Sequential substitutions in a nanobody directed at the TsaE protein of Schleiferiaceae

The surface covered by the binder is a mixed patch, in which a mostly greasy helix face sits beside a strand edge and a polar N-terminal loop. It belongs to TsaE, the tRNA threonylcarbamoyladenosine biosynthesis protein from Schleiferiaceae, which takes part in a widespread bacterial tRNA modification. The binder is a nanobody, a single antibody domain that contacts its target mainly through three loops, CDR1 to CDR3. Complexes were generated by computer and their binding effects predicted from those models; nothing here was measured.

Target sequence, TsaE: MDGMIQIYSPEEYEKVAEILLTTYKHIKLWLFDGPMGAGKTTFIRALMQKAGVKDVVSSPTFALVNEYERADGEPVYHLDCYRLSGIDEAIQAGIDEIVTSGKWCLIEWPKIIEPLLWGTALLITFEKIDNHRSVLTELKTYE
Starting nanobody sequence: QVQLQESGGGLVQPGGSLRLSCAASGTDFELLALGWYRQAPGKERELVASINFSGNTEYAESVEGRFTISRDNVKNTLYLQMNSLKPEDTAMYYCRDKIPGSWGQGTQVTVSS

Structure prediction before any mutation:
């Protein structure tokens, strides 16, 4: 776990979000992997708030796609793929068009839709540990 | 991009002490998640100690109690105080910014009589 960053407070989530927005502002596909309750939705909320998204984000556990607006008018898509049964369902829901749109996509549970991805993505992997959380960030390329 | 420069390595006898420094430039030091790593000849690079944005620390089991990581946000410098050095601590020591994963060039520590 060489590159893992330990997170003990909500303040540290805010700082990690700020760093990622600065470092990876050119990356449009952001993937959030990790177990339920590991802090993915909390982090996405902090991330959207730091990026100036107009609405407060809650977990879309039952909603597959949510669209939000940045301060500059550009769309942001939050995808929660937890309940997808397969690629065919994702395509029927229009996810293939969304993830190739060139717009900022925040994707929870990305594994089942990975065959639809193209180009460079930022993968953010969460782990749940007894008294804290940890986060690993890495660039991943899809062809 | 952050630039990281290690210093303070050298030759020391077993039981001795050294203090490593890592000067950071090119970005806001307070935004860095930092760690010290080492690589002994023929071995993989391993985490020695890390310190997060709020000063919370983590140590490898092999160095806990002997090494202390700290950061000075005024001087933009990461430190590793190494006490009770053993021959097994002989390695090239590197500082690292964990996001996006930038490394320093390393400083050699040799523990030998």

Residues are numbered sequentially along each chain, not by an antibody scheme. On the target, the helix contributes Glu12, Lys15, Val16, Ile19 and Leu20, with Thr23 near its end; Ile5 and Gln6 lie on a strand, and Asp2, Gly3, Met4 and Tyr8 in loops. In the starting model, the binder's Leu31 and Ala33 (CDR1), Phe53 (CDR2) and Ile99 and Pro100 (CDR3) made mostly nonpolar contacts. Binder residues Asn52 and Ser54 hydrogen-bonded to the target's Glu12, while Asn56 lay against its Tyr8. The binder's Lys98 and framework Tyr37 reached the backbone of the target's N-terminal loop. Each candidate below was built on the running best at that point.

1. The first candidate combined three CDR2 substitutions, Phe53 to Ile, Ser54 to Asn and Asn56 to Lys. It came out behind the starting design in the prediction, and the start was retained. Phe53 had covered the target's Lys15, Val16 and Ile19, Ser54 had hydrogen-bonded to Glu12, and Asn56 had rested on Tyr8. The modelled complex was too uncertain to show what replaced these contacts. Loss of the aromatic ring may have cost coverage of the helix, but the three effects cannot be separated.

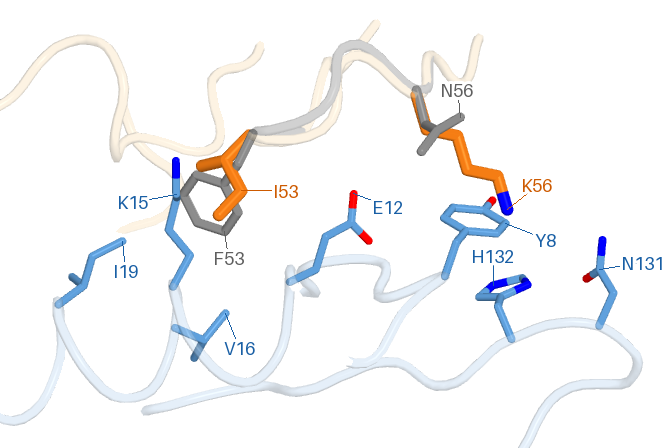
Binder substitutions Phe53 to Ile and Asn56 to Lys, laid onto the earlier design's pose, near target residues Tyr8, Glu12, Lys15, Val16 and Ile19, with old side chains in gray, new ones in orange and the target's residues in blue. Throughout, dashed lines are the polar contacts of just the one model drawn; the text follows the consensus of the predictions, so the two can differ.

2. The second candidate carried one CDR2 substitution, Asn56 to Arg. The prediction placed it behind the running best, which remained the starting design. Asn56 had touched the target's Tyr8, close to the acidic Glu12. A positive charge might be expected to suit that neighborhood, yet the model did not settle on a reliable arrangement, and the contacts do not explain the result.

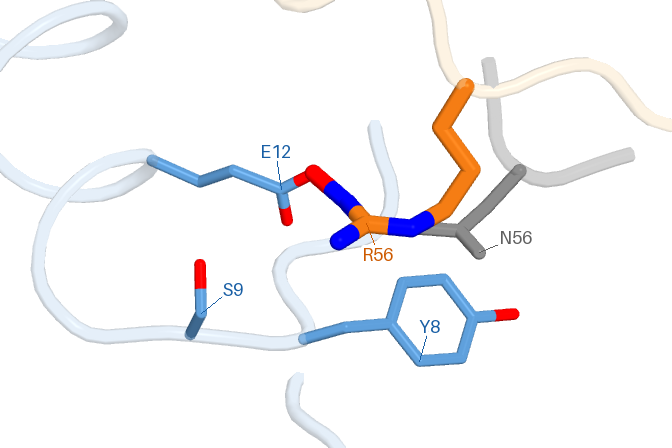
Binder substitution Asn56 to Arg near target residues Tyr8, Ser9 and Glu12.

3. In CDR1, Leu31 to Met was tested alone. This candidate came out ahead in the prediction and became the running best. Leu31 had lain against the target's Lys15 and Ile19; Met31 kept both contacts and added Glu18. The longer, unbranched Met side chain probably covered slightly more of the helix while remaining nonpolar.

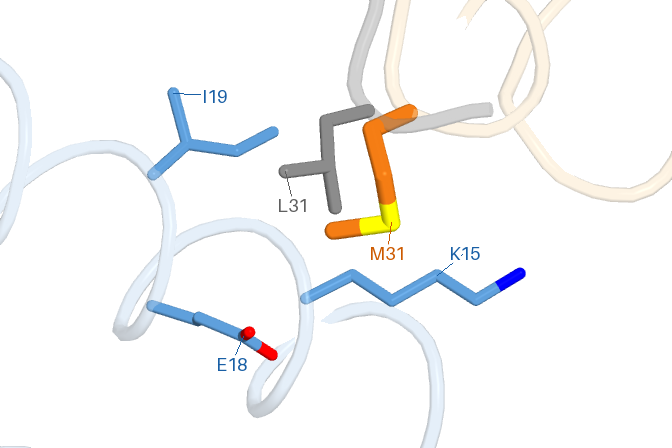
Binder substitution Leu31 to Met near target residues Lys15, Glu18 and Ile19.

4. The next substitution was Pro100 to Thr, in CDR3. On the Met31 background it fell far behind in the prediction and was not carried forward. Pro100 had sat against the target's Thr23, and with Thr in its place the complex could no longer be modelled with confidence. Exchanging a rigid, nonpolar ring for a smaller polar side chain may have weakened this edge of the interface in that setting.

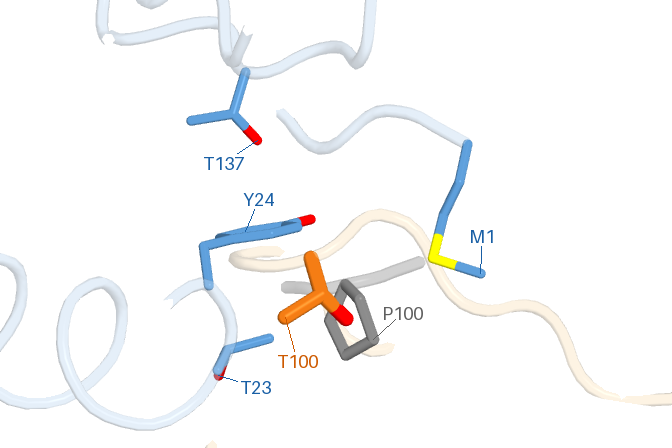
Binder substitution Pro100 to Thr near target residues Met1, Thr23, Tyr24 and Thr137.

5. Three substitutions were then combined: Asn56 to Arg and Glu58 to Met in CDR2, and Pro100 to Thr in CDR3. The candidate finished far behind in the prediction, leaving the running best unchanged. Asn56 had touched the target's Tyr8, Glu58 had hydrogen-bonded to Gln6, and Pro100 had contacted Thr23; no dependable replacement contacts emerged. Pro100 to Thr alone had already fared as poorly on this background, so it may account for much of the loss, but the shares of the other two are unknown.

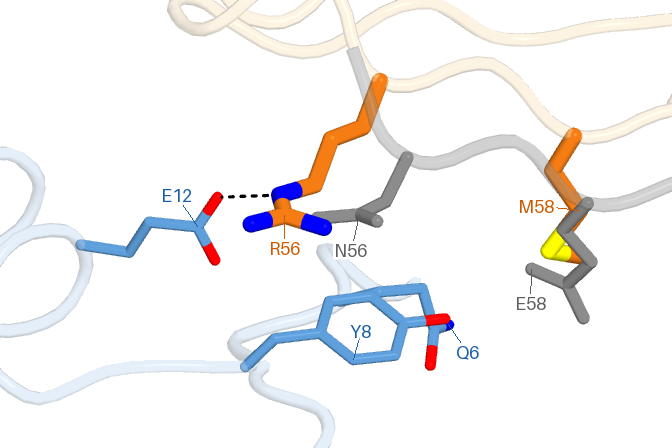
Binder substitutions Asn56 to Arg and Glu58 to Met near target residues Gln6, Tyr8 and Glu12.

6. Lys98 to Asp reversed the charge of a CDR3 side chain. The predicted effect was a large step backward, and the Met31 design stayed in place. Lys98 had hydrogen-bonded to the backbone of the target's Met4 and lain against Ile5. The Asp98 model was not reliable enough to define new contacts. Asp is shorter as well as oppositely charged, so it probably could not replace the reach of Lys.

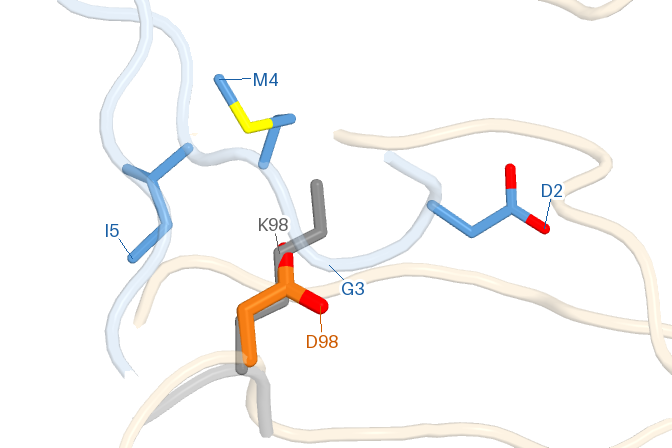
Binder substitution Lys98 to Asp, laid onto the earlier design's pose, near target residues Asp2, Gly3, Met4 and Ile5.

7. Pro100 was next replaced by Arg. This candidate, too, was predicted to be far behind the running best, which was kept. The contact between Pro100 and the target's Thr23 again gave way to an uncertain complex. A long, charged side chain was probably a poor substitute for the compact proline on this background.

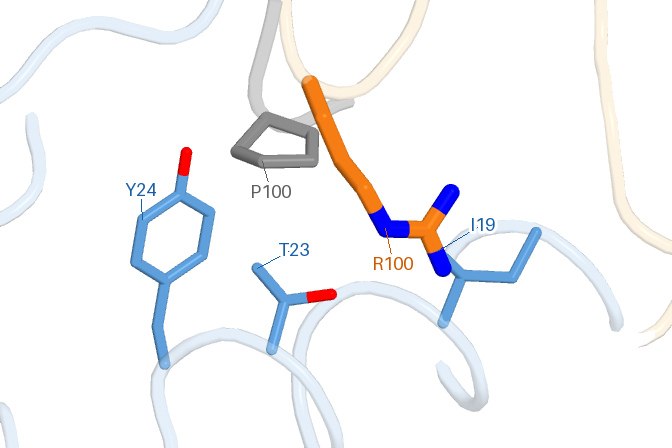
Binder substitution Pro100 to Arg near target residues Ile19, Thr23 and Tyr24.

8. Asn56 to Arg was repeated, now beside Met31. In the prediction it came out far behind, a larger deficit than on the starting design, and it was set aside. Asn56 still touched the target's Tyr8 in the running best, whereas Arg56 had no trustworthy placement. As before, proximity to Glu12 did not translate into a predicted gain, and the contacts offer no clear reason.

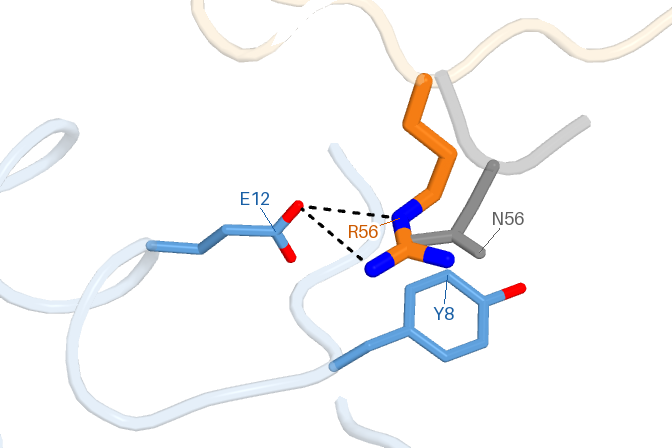
Binder substitution Asn56 to Arg, in the design carrying Met31, near target residues Tyr8 and Glu12.

9. Glu58 to Gly removed a CDR2 side chain. The candidate was behind the running best in the prediction, and Glu58 was retained. Glu58 had hydrogen-bonded to the target's Gln6, while Gly58 made no lasting contact with the target. Loss of that polar side chain is the likeliest explanation.

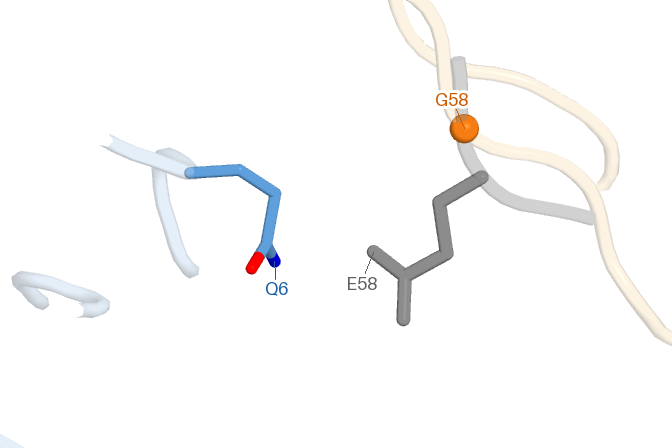
Binder substitution Glu58 to Gly near target residue Gln6.

10. This candidate joined Ala33 to Ile in CDR1 with Ile99 to Val and Pro100 to Thr in CDR3. It came out far ahead in the prediction and became the running best. Ile33 reached the target's Ile5 and Ile19, where Ala33 had touched only Ile5. Val99 gave up Ile5 and Leu20 but kept Ile19, gained Thr23, and hydrogen-bonded through its own backbone to Tyr24 and Thr137. Thr100 made only fleeting contact with Thr23 and Tyr24. Elsewhere, the binder's Asn56 gained a hydrogen bond to Glu12, while Met31 lost Lys15, Asn52 lost the Gln6 backbone and Lys98 lost Ile5. The larger nonpolar side chain at position 33 may have helped, but the three were never separated on this background. Thr100 alone had fared badly earlier, so its acceptance here appears to depend on its companions.

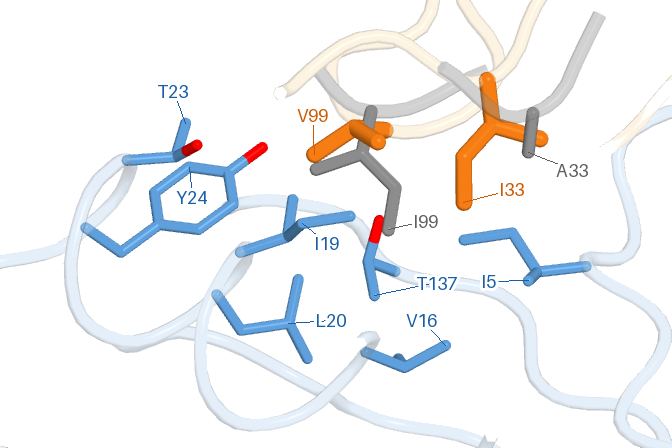
Binder substitutions Ala33 to Ile and Ile99 to Val near target residues Ile5, Val16, Ile19, Leu20, Thr23, Tyr24 and Thr137.

11. Lys98 to Asn followed in CDR3. It was predicted to be behind the running best, so Lys98 stayed. Lys98 had lain against the target's Gly3 and hydrogen-bonded to the Met4 backbone through its side chain; Asn98 met Met4 only backbone to backbone. New contacts from the binder's Asn52 and Glu58 to Tyr8 accompanied the loss of Tyr37 against Asp2 and of Val99's backbone bond to Tyr24. The shorter side chain probably could not span the same distance as Lys.

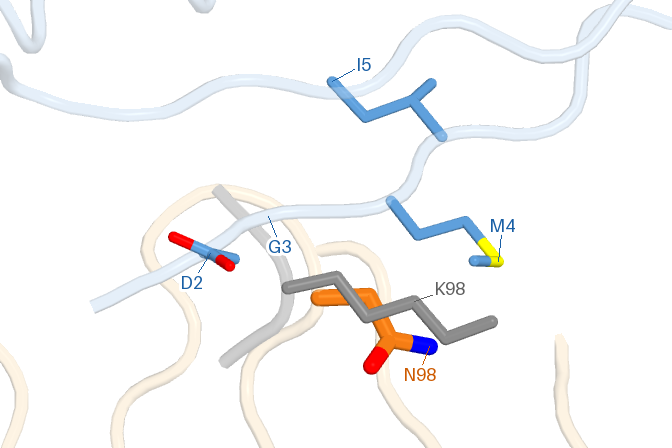
Binder substitution Lys98 to Asn near target residues Asp2, Gly3, Met4 and Ile5.

12. Ser54 to Tyr in CDR2 was combined with Arg96 to Asn and Lys98 to Leu in CDR3. The prediction put this candidate far behind, and none of the three was carried forward. Ser54 had hydrogen-bonded to the target's Glu12 and lain against it, Arg96 had brushed Asp2 and Gly3, and Lys98 had held Gly3 and the Met4 backbone. The new complex was poorly defined. Leu cannot form the side-chain hydrogen bond made by Lys, which may have contributed, but the trio hides individual effects.

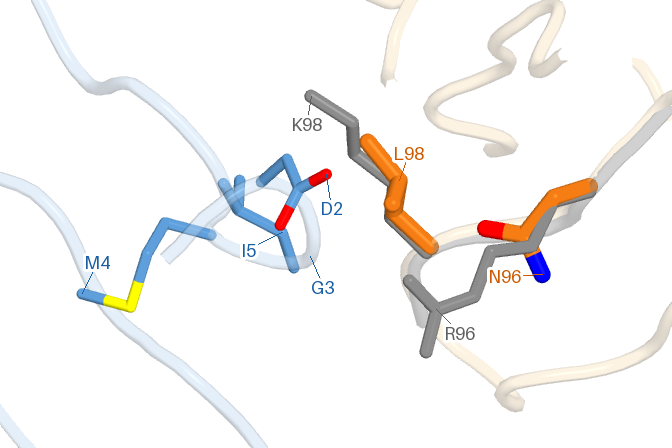
Binder substitutions Lys98 to Leu and Arg96 to Asn, laid onto the earlier design's pose, near target residues Asp2, Gly3, Met4 and Ile5.

13. Asn52 to Gln and Glu58 to Leu in CDR2 were joined with Val99 to Trp in CDR3. Again the candidate came out far behind in the prediction, and the running best was unchanged. Asn52 had hydrogen-bonded to the target's Glu12, Glu58 had made slight contact with Gln6, and Val99 had touched Ile19 and Thr23 while its backbone bonded to Tyr24 and Thr137. No secure arrangement replaced them. Trp is much larger than Val and may not have fitted there, though the blame cannot be assigned.

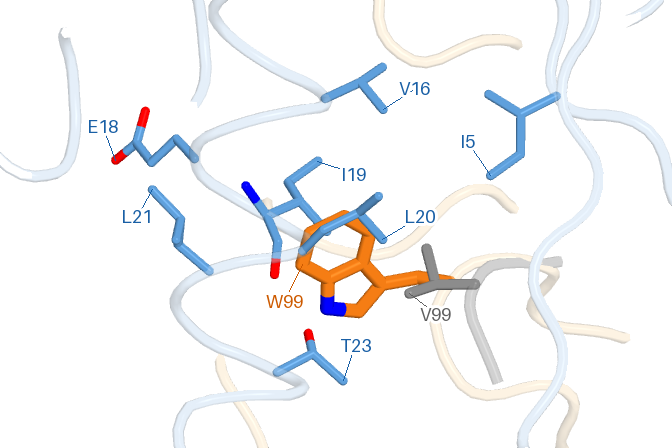
Binder substitution Val99 to Trp, laid onto the earlier design's pose, near target residues Ile5, Val16, Glu18, Ile19, Leu20, Leu21 and Thr23.

14. Asn56 to Arg returned, this time with Ile33, Val99 and Thr100 also in place. It came out ahead in the prediction and became the running best. Asn56 had touched the target's Tyr8 and hydrogen-bonded to Glu12. Arg56 kept Tyr8, formed a salt bridge with Glu12 and hydrogen-bonded to the Gln6 backbone, while Ser54 lost its bond to Glu12. The opposite charges probably favored this exchange; why the same substitution failed on the two earlier backgrounds is not evident from the contacts.

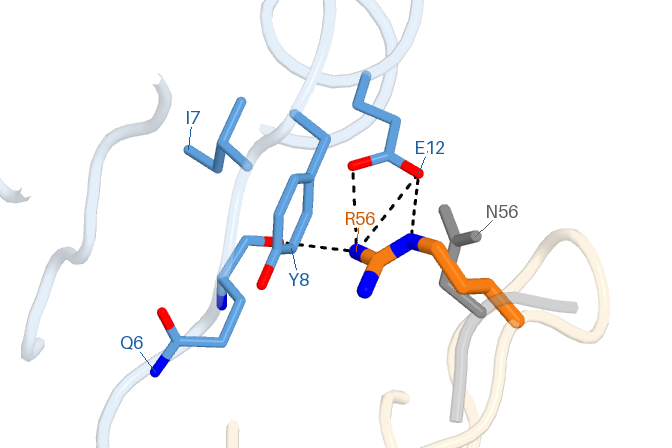
Binder substitution Asn56 to Arg, in the design carrying Ile33, Val99 and Thr100, near target residues Gln6, Ile7, Tyr8 and Glu12.

15. Ile33 to Asn was tested in CDR1. Its predicted standing was far behind the running best, which kept Ile33. That side chain had rested against the target's Ile5, and the Asn33 complex had no reliable geometry. Placing a polar amide against a nonpolar partner was probably unfavorable.

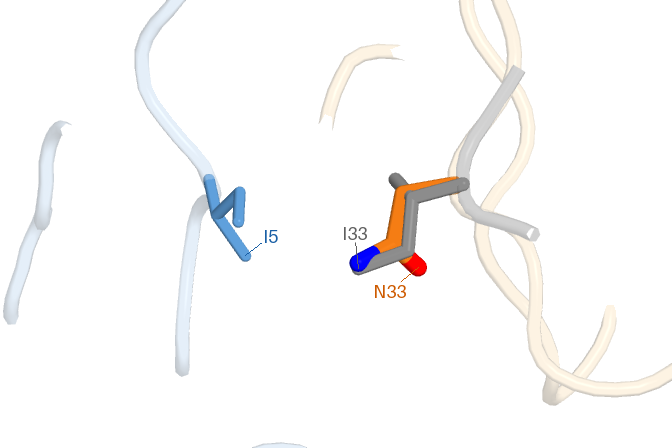
Binder substitution Ile33 to Asn, laid onto the earlier design's pose, near target residue Ile5.

16. The last candidate combined Asn52 to Phe and Glu58 to Ala in CDR2 with Arg96 to Phe in CDR3. It was far behind in the prediction, and the running best stood. Asn52 had hydrogen-bonded to the target's Glu12, Glu58 had lain against Gln6, and Arg96 had come near Asp2 and Gly3; the model gave no dependable successors. Phe52 could not have kept the side-chain hydrogen bond to Glu12, but the separate contributions are unresolved.

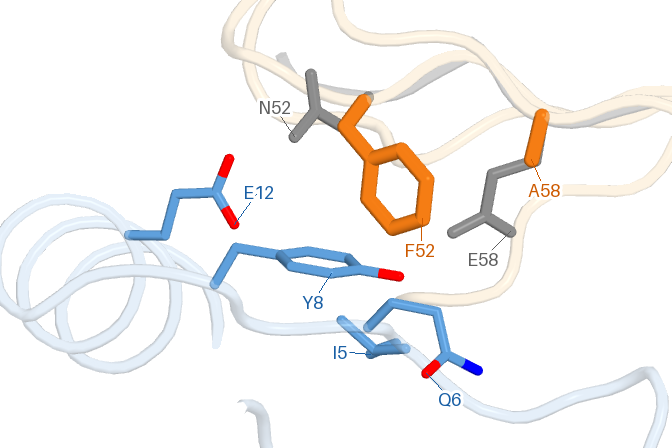
Binder substitutions Asn52 to Phe and Glu58 to Ala, laid onto the earlier design's pose, near target residues Ile5, Gln6, Tyr8 and Glu12.

The overall best was therefore the design from candidate 14, carrying Met31, Ile33, Arg56, Val99 and Thr100. It was predicted to be far ahead of the start, with moderate confidence in its modelled interface.

Final nanobody sequence: QVQLQESGGGLVQPGGSLRLSCAASGTDFEMLILGWYRQAPGKERELVASINFSGRTEYAESVEGRFTISRDNVKNTLYLQMNSLKPEDTAMYYCRDKVTGSWGQGTQVTVSS

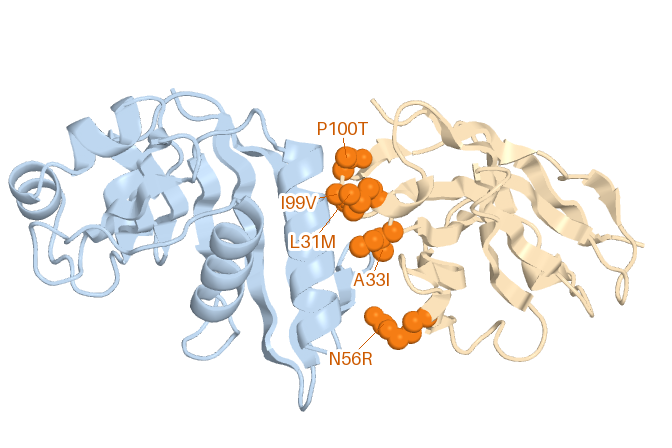
The whole final complex, with the target in pale blue, the binder in pale orange and the side chains that differ from the start as orange spheres.

What this target wants from a binder, as far as the predictions show, is nonpolar cover for the helix and strand, framed by well-placed polar contacts. At binder position 31, a flexible nonpolar side chain such as Met was favored against the target's Ile19 and its neighbors. At position 33, Ile was favored over Asn beside Ile5; its advantage over Ala was seen only in combination. Position 99 accepted Val within that same combination, and Trp there appeared only in a losing group. Phe53 spans much of the helix and is reasonably kept, although its replacement was never tested alone.

Among the polar positions, Lys98 has the firmest support: Asp and Asn each fell behind alone, and Leu did so in a group. A long, positively charged side chain is therefore favored near the Met4 backbone. Arg56 suits Glu12, but only on the later background. Glu58 is worth keeping near Gln6, since Gly alone was unfavorable. Asn52 also meets Glu12, though its replacements were tested only in groups. Position 100 depends on context: Thr and Arg each failed beside Ile99, yet Thr was accepted with Ile33 and Val99. The predictions thus favor avoiding polar groups against Ile5 and short or acidic side chains at position 98, and retesting a failed substitution once its surroundings have changed.